The target, a bacterial transcriptional repressor: MTGSDVRFDQLIAALKEHGFRLTPQRVELVRLIAASEGHPSASQLYTKITLKFPTMSLATVYKTLTLLKEMNQVLEIGLHDDNHYDGNRPEPHPHLICIKCNKIMDGEVSLDPAALRRVEQATGYKILRPQISLYGLCMDHKGES

The starting design, a 63-residue minibinder: MTKEEFDALYKSLTETNDRMIRRVIAMGLDGKDQIAALQILDDIHEGIEEMKADFEQWMKENQ

In silico complex, binder last:
């Protein structure tokens, strides 16, 4: 049993528990989300799913992603006009984002706990899910400025 | 209505609906409100697809 099979089963179970009706096209969309090795955008998922289900609506793609995000089953990675999603690692973790091509990779940096405590003390907030996004230039674009 | 005219109308309706979806996303609504707004646009998409199916059936019957 692969990691994507486990994630697929988890995502399906979460959607069923919340009464989401699972049609064949919606099941295939969930499979694409679970099997993604990259960080696909909603537009990329839409393009892929419409190859198999041409009448799939863009609204259904966004509804599914919104439901999964609200259930903490996918991580939404903010980009200017086309958010990207991580369905494999839904817990917050660092991402490196190329501002030229929107390539995203996982990062290994962590926040210093003392820095988090200083933010809490300064703001009065309790920080529950720290997330790091680093915007820069990938290897293909690092010579461009 | 010709097939050419229908195709232009369908393209216009689907492109408009897609624009509205992107506007809803850009509003930054909370999840419950976003899902409700997207459901409305999904219902419109269904209506557009039903129009297309009806036109295609009419074309077959009126060859």
């Amino acid at each position: 049993m692969t990691g994507s099979d486990v994630r697929f089963d988890q995502l399906i179970a979460a959607l069923k528990e919340h009464g989401f009706r699972l049609t064949p096209q919606r099941v295939e969309l969930v499979r694409l989300i679970a099997a993604s090795e990259g960080h696909p955008s909603a537009s990329q998922l839409y393009t892929k799913i419409t190859l198999k289900f041409p009448t799939m609506s863009l609204a259904t793609v966004y509804k599914t992603l919104t439901l999964l995000k609200e259930m903490n089953q996918v991580l939404e990675i903010g980009l200017h006009d086309d958010n990207h999603y991580d369905g494999n690692r839904p817990e917050p973790h660092p991402h490196l984002i190329c501002i030229k091509c929107n390539k995203i990779m996982d990062g290994e940096v962590s926040l210093d706990p003392a820095a988090l405590r200083r933010v809490e003390q300064a703001t009065g907030y309790k920080i529950l899910r720290p997330q790091i996004s680093l915007y820069g230039l990938c290897m293909d674009h690092k010579g461009e400025s | 209505m010709t097939k050419e005219e229908f195709d232009a109308l369908y393209k216009s309706l689907t492109e408009t609906n897609d624009r509205m979806i992107r506007r809803v996303i850009a509003m930054g609504l909370d999840g419950k409100d976003q899902i409700a707004a997207l459901q409305i646009l999904d219902d419109i998409h269904e209506g557009i697809e039903e129009m297309k199916a009806d036109f295609e059936q009419w074309m077959k019957e009126n060859q």

The site centres on a target helix bearing L58, A59, T60, Y62, K63, T66, L67 and E70, and on the preceding loop, T55 to S57, with R21, R26 and Y46 nearby. Binder helix 1 faces the largely hydrophobic patch of target L58, A59 and Y62, while helix 2 runs from target L67 past K63 to the loop. All structures and effects described here are computed, not measured. Substitutions are in the binder, and each mutant is made from and compared with the best design so far.

H to Q at position 45 with E to N at position 49, both in helix 2, leaves predicted binding about the same. Q45 still rests against target S57 but lacks the histidine's hydrogen bond to the target T55 backbone. N49, like the glutamate, only grazes T55.

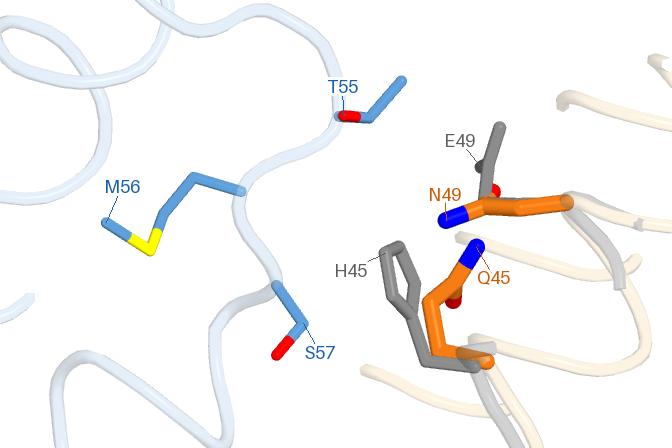
Binder H to Q at position 45 and E to N at position 49 (old side chains gray, new orange), with target T55, M56 and S57 (blue). The close-ups each come from a single predicted structure, whose polar contacts are dashed; the text counts only contacts that most of the models share.

I to G at position 25, in helix 1, also scores about level. Packing against target Y62 nearly vanishes, and binder D42 and H45 lose hydrogen bonds to target T60 and T55, respectively. The isoleucine's contact therefore seems dispensable.

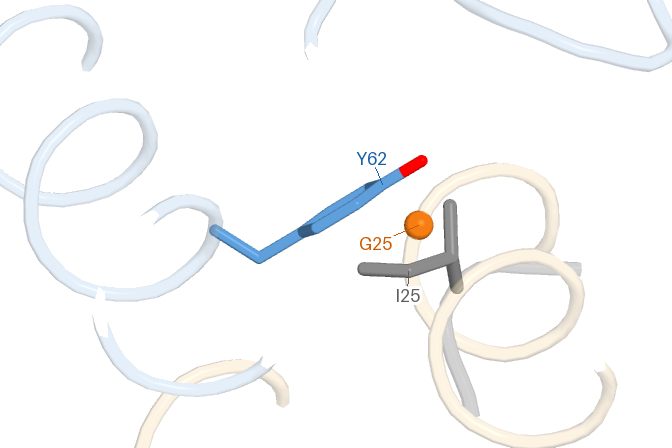
I to G at position 25, with target Y62.

With R to P at position 22 and E to N at position 49, predicted binding is improved, and both are carried forward. P22 gives up the arginine's marginal contacts, while N49 now packs against target T55 and hydrogen bonds to its backbone. Binder K52 also reaches T55, although I25 leaves target Y62. N49 formed no such bond earlier, so its contribution may depend on context.

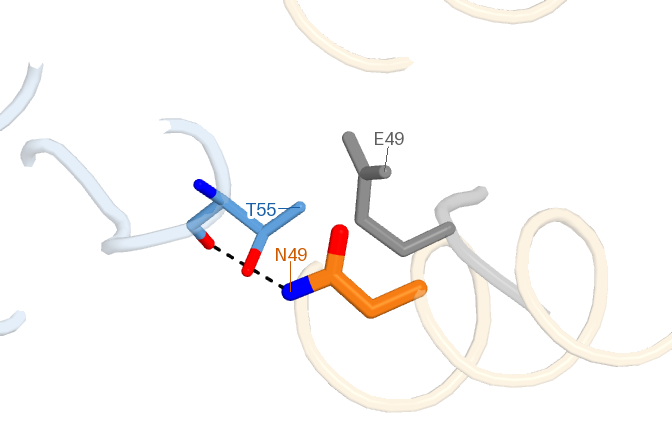
E to N at position 49, with target T55.

D to Y at position 18 with N to T at position 49 scores far below the best design so far. The old residues lay against target L58 and T55, but the mutant cannot be placed reliably. The ring may be too bulky beside L58, though either substitution could be responsible.

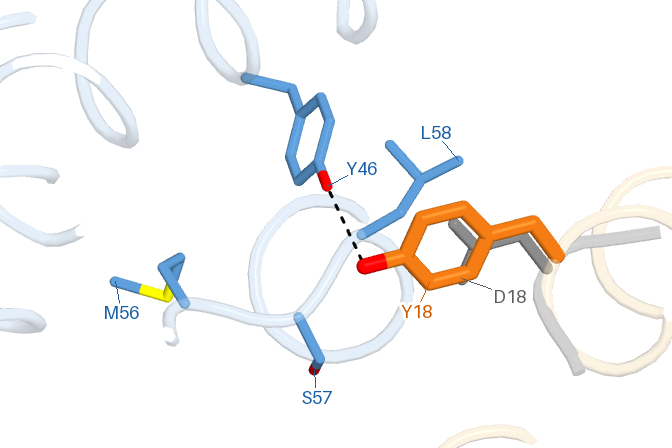
D to Y at position 18, with target Y46, S57 and L58.

D to N at position 18 with I to V at position 21 strengthens the modelled interaction, and both are kept. N18 retains the packing against target L58 and adds hydrogen bonds to its backbone and to target Y46, plausibly because an amide can donate bonds where a carboxylate cannot. The smaller V21 still covers target L58, A59 and Y62, and binder I25 regains Y62.

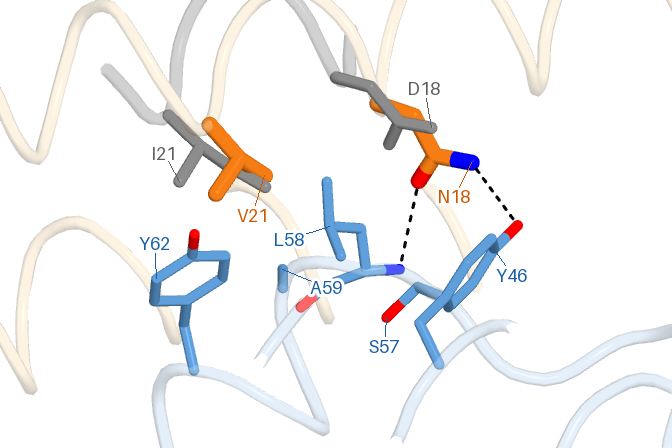
D to N at position 18 and I to V at position 21, with target Y46, L58, A59 and Y62.

After G to L at position 31 and L to V at position 38, in helix 2, predicted binding is sharply reduced. L31 meets target E70, and the shorter V38 trades target Y62 for A59. Binder Q34 loses target T66 and binder I35 loses target L67, suggesting that this end of the helix sits less snugly.

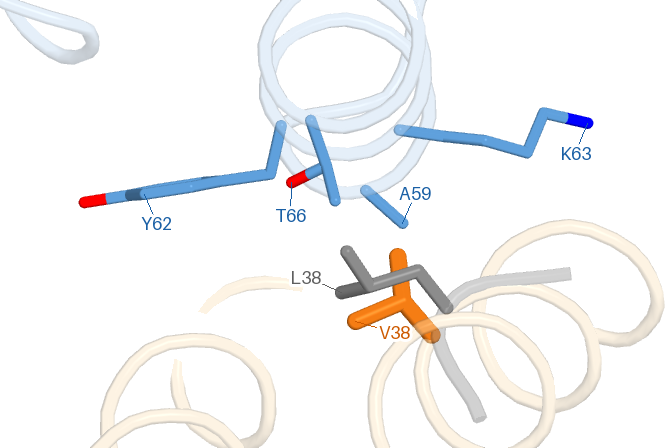
L to V at position 38, with target A59, Y62 and K63.

V to N at position 21 with N to D at position 49 makes the modelled interaction much weaker. No dependable binding arrangement emerges. A polar amide in place of valine probably suits the target's hydrophobic patch poorly, and aspartate lacks a side-chain donor for the target T55 backbone.

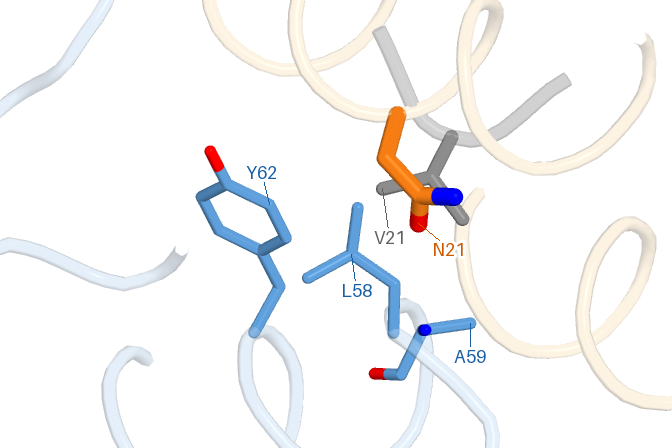
V to N at position 21, with target L58, A59 and Y62.

I to Y at position 25 reduces predicted binding. Both side chains lie against target Y62, so the contacts do not explain the drop.

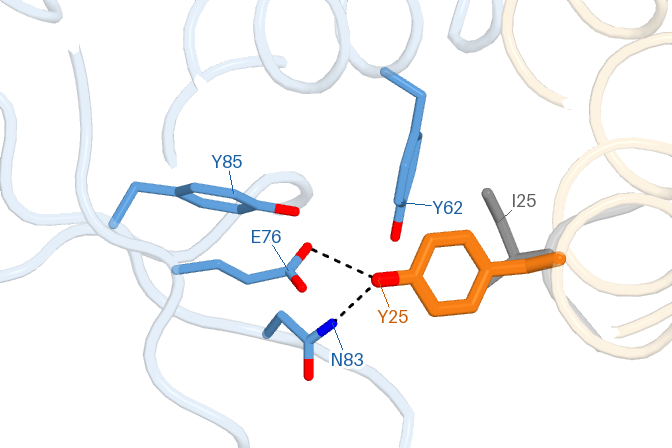
I to Y at position 25, with target Y62, N83 and Y85.

P to F at position 22 with G to S at position 31 scores about the same, and neither is kept. F22 adds packing against target L58 and Y62, and S31 hydrogen bonds to target E70. Losses may offset these gains: binder N18 gives up its bond to the L58 backbone, and binder Q34 and Q39 lose packing.

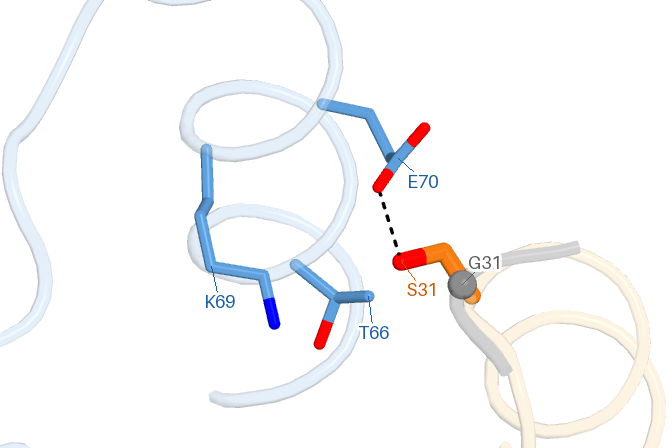
G to S at position 31, with target T66, K69 and E70.

For G to V at position 31 with D to W at position 42, predicted binding falls steeply. V31 touches target E70. Binder D42 formed salt bridges with target R26 and K63 and hydrogen bonds with S57 and T60, of which W42 keeps only the T60 bond. Removing the acid from this basic patch is a likely cause, though the valine may contribute.

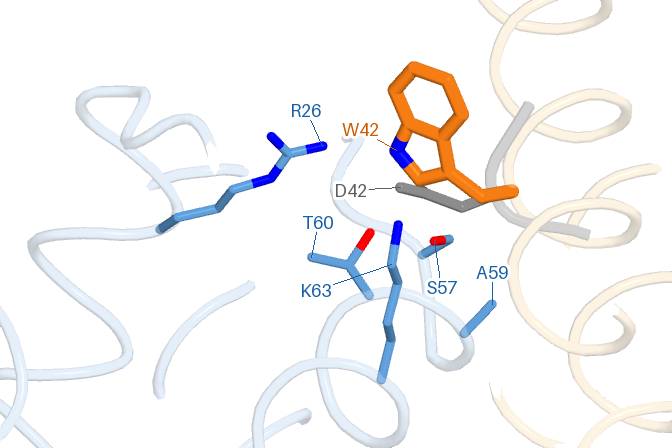
D to W at position 42, with target R26, T60 and K63.

The mutant with L to F at position 38 and N to R at position 49 scores far lower. F38 retains the contacts with target Y62 and K63, and R49 those with target T55. Both residues are larger, but the contacts leave the result unexplained.

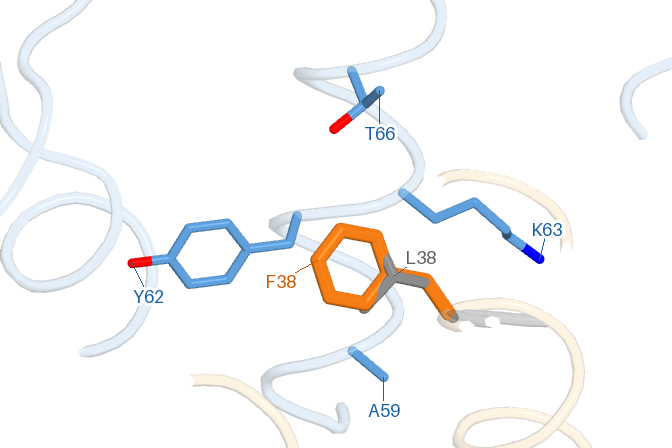
L to F at position 38, with target Y62 and K63.

L to W at position 38 with H to L at position 45 greatly weakens the modelled interaction. The binder's placement becomes uncertain. Tryptophan may not fit where leucine met target Y62 and K63, and the L45 side chain cannot hydrogen bond to target T55.

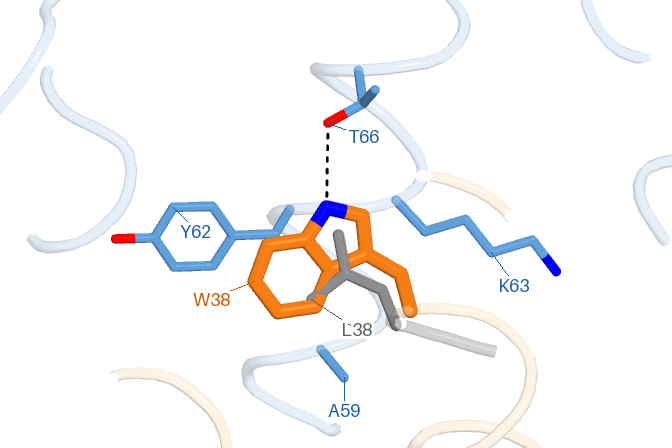
L to W at position 38, with target Y62 and K63.

With N to Y at position 18 and I to P at position 35, predicted binding is greatly reduced. The model gives no trustworthy complex. Tyrosine replaces the amide that bonded to target Y46 and L58, while proline may distort helix 2 where isoleucine covered target T66 and L67.

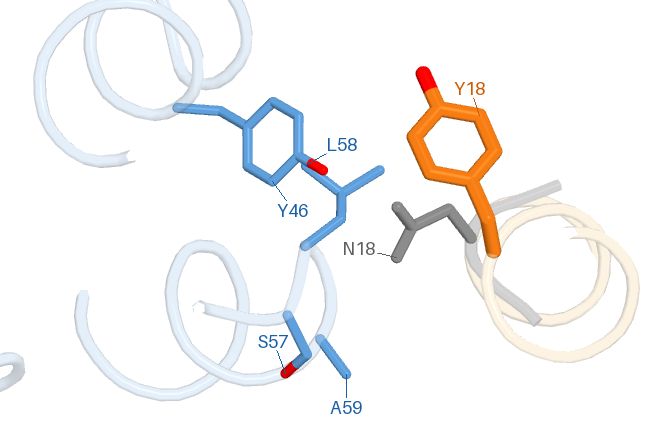
N to Y at position 18, with target Y46 and L58.

H to Y at position 45 leaves predicted binding essentially unchanged, and histidine stays. The tyrosine loses the hydrogen bond to target T55 but lies against M56 as well as S57, apparently an even exchange.

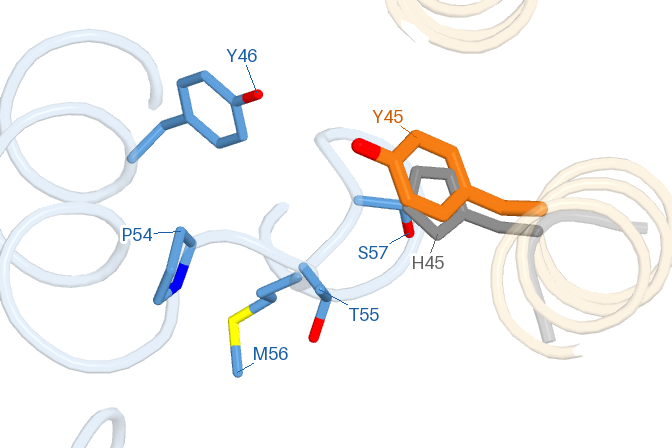
H to Y at position 45, with target T55, M56 and S57.

N to D at position 18 with N to E at position 49 scores below the best design so far. These starting residues still touch target L58 and T55, but the asparagines' hydrogen bonds are gone, suggesting that at least one of the amides matters.

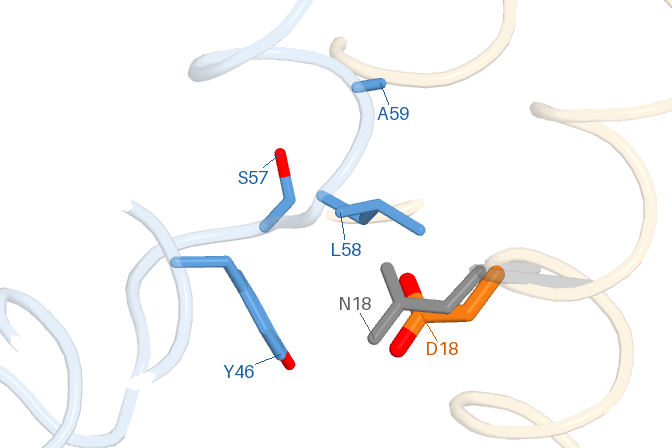
N to D at position 18, with target Y46 and L58.

On changing G to S at position 31 and Q to Y at position 39, the modelled interaction gets weaker. S31 again bonds to target E70, while Y39 touches target K63 without the glutamine's hydrogen bond. Since S31 was tolerated in another pairing, Y39 is the likelier cause.

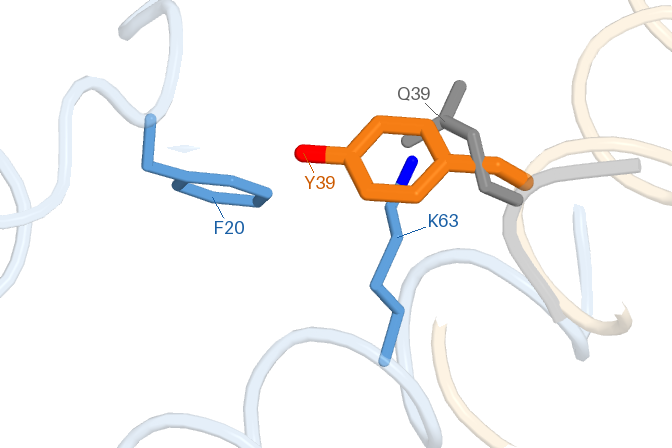
Q to Y at position 39, with target F20 and K63.

D to E at position 42 scores above the best design so far and is carried forward. The longer acid keeps the salt bridges to target R26 and K63 and the hydrogen bond to T60, exchanging the S57 bond for packing against T60. Binder E46 also gains a salt bridge to R26, so the extra reach seems to improve charge pairing.

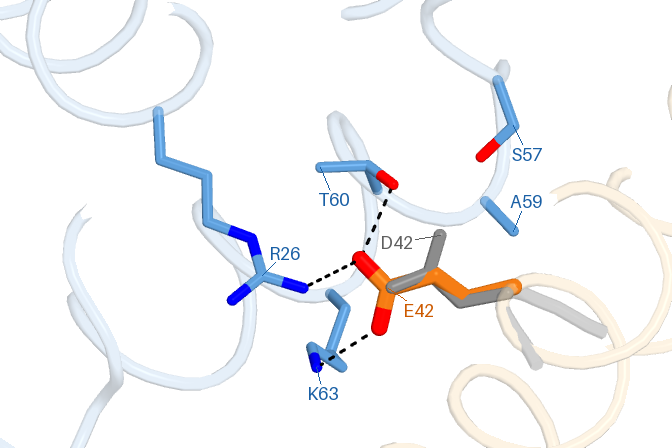
D to E at position 42, with target R26, S57, T60 and K63.

Y to E at position 10, in helix 1, weakens the modelled interaction. The tyrosine only brushed target T55, and glutamate makes no lasting contact. The effect may be indirect, as binder Q39 loses packing against target K63 and binder E46 loses its salt bridge.

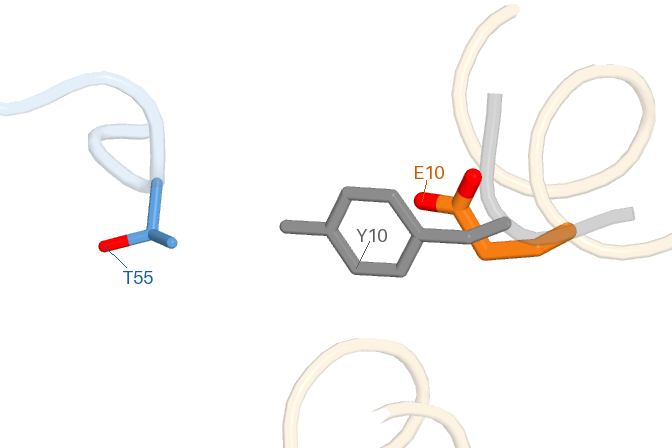
Y to E at position 10, with target T55.

Q to R at position 34 makes no clear difference to predicted binding and is not kept. Arginine preserves the hydrogen bond and packing with target T66 and adds a salt bridge to target E76, which evidently brings little net benefit.

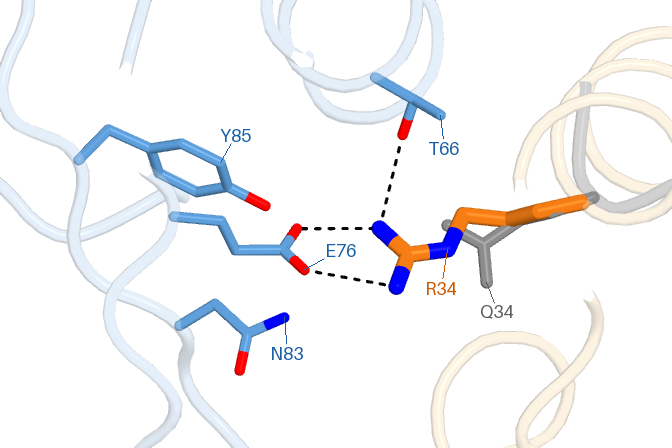
Q to R at position 34, with target T66 and E76.

The best design overall carries N18, V21, P22, E42 and N49, and scores far above the start, with a confidently predicted interface: MTKEEFDALYKSLTETNNRMVPRVIAMGLDGKDQIAALQILEDIHEGINEMKADFEQWMKENQ

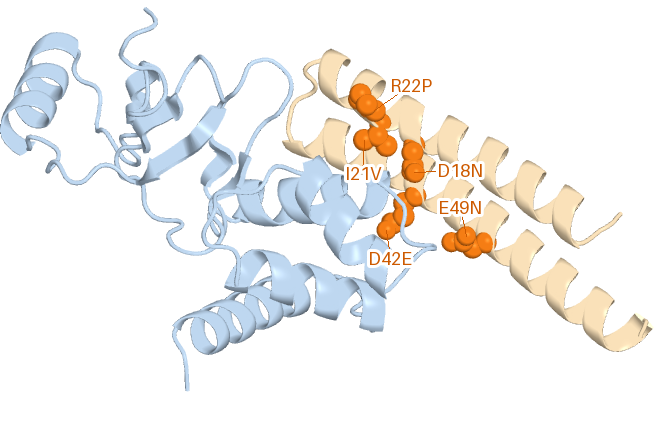
The final complex, with the target pale blue, the binder pale orange and side chains that differ from the start as orange spheres.

Against this target, the predictions favor a core of moderately sized aliphatic side chains: binder V21 on target L58, A59 and Y62, binder L38 on Y62 and K63, and binder I35 on K63, T66 and L67. Beside it they favor an acid at position 42, preferably glutamate, for target R26 and K63, supported by binder E46 and Q39. Small amides suit positions 18 and 49, where they can bond to the target backbone, and tyrosine is preferred to glutamate at position 10. Positions 34 and 45 are more tolerant.

The predictions disfavor aromatic residues at positions 18, 25, 38, 39 and 42, valine at 38, a polar residue at 21, proline at 35, and leucine or valine at 31. Apart from position 25, these cautions rest on paired substitutions. Added contacts at the rim do not by themselves improve predicted binding, so the favored course is to preserve the central packing, charge pairing and backbone hydrogen bonds.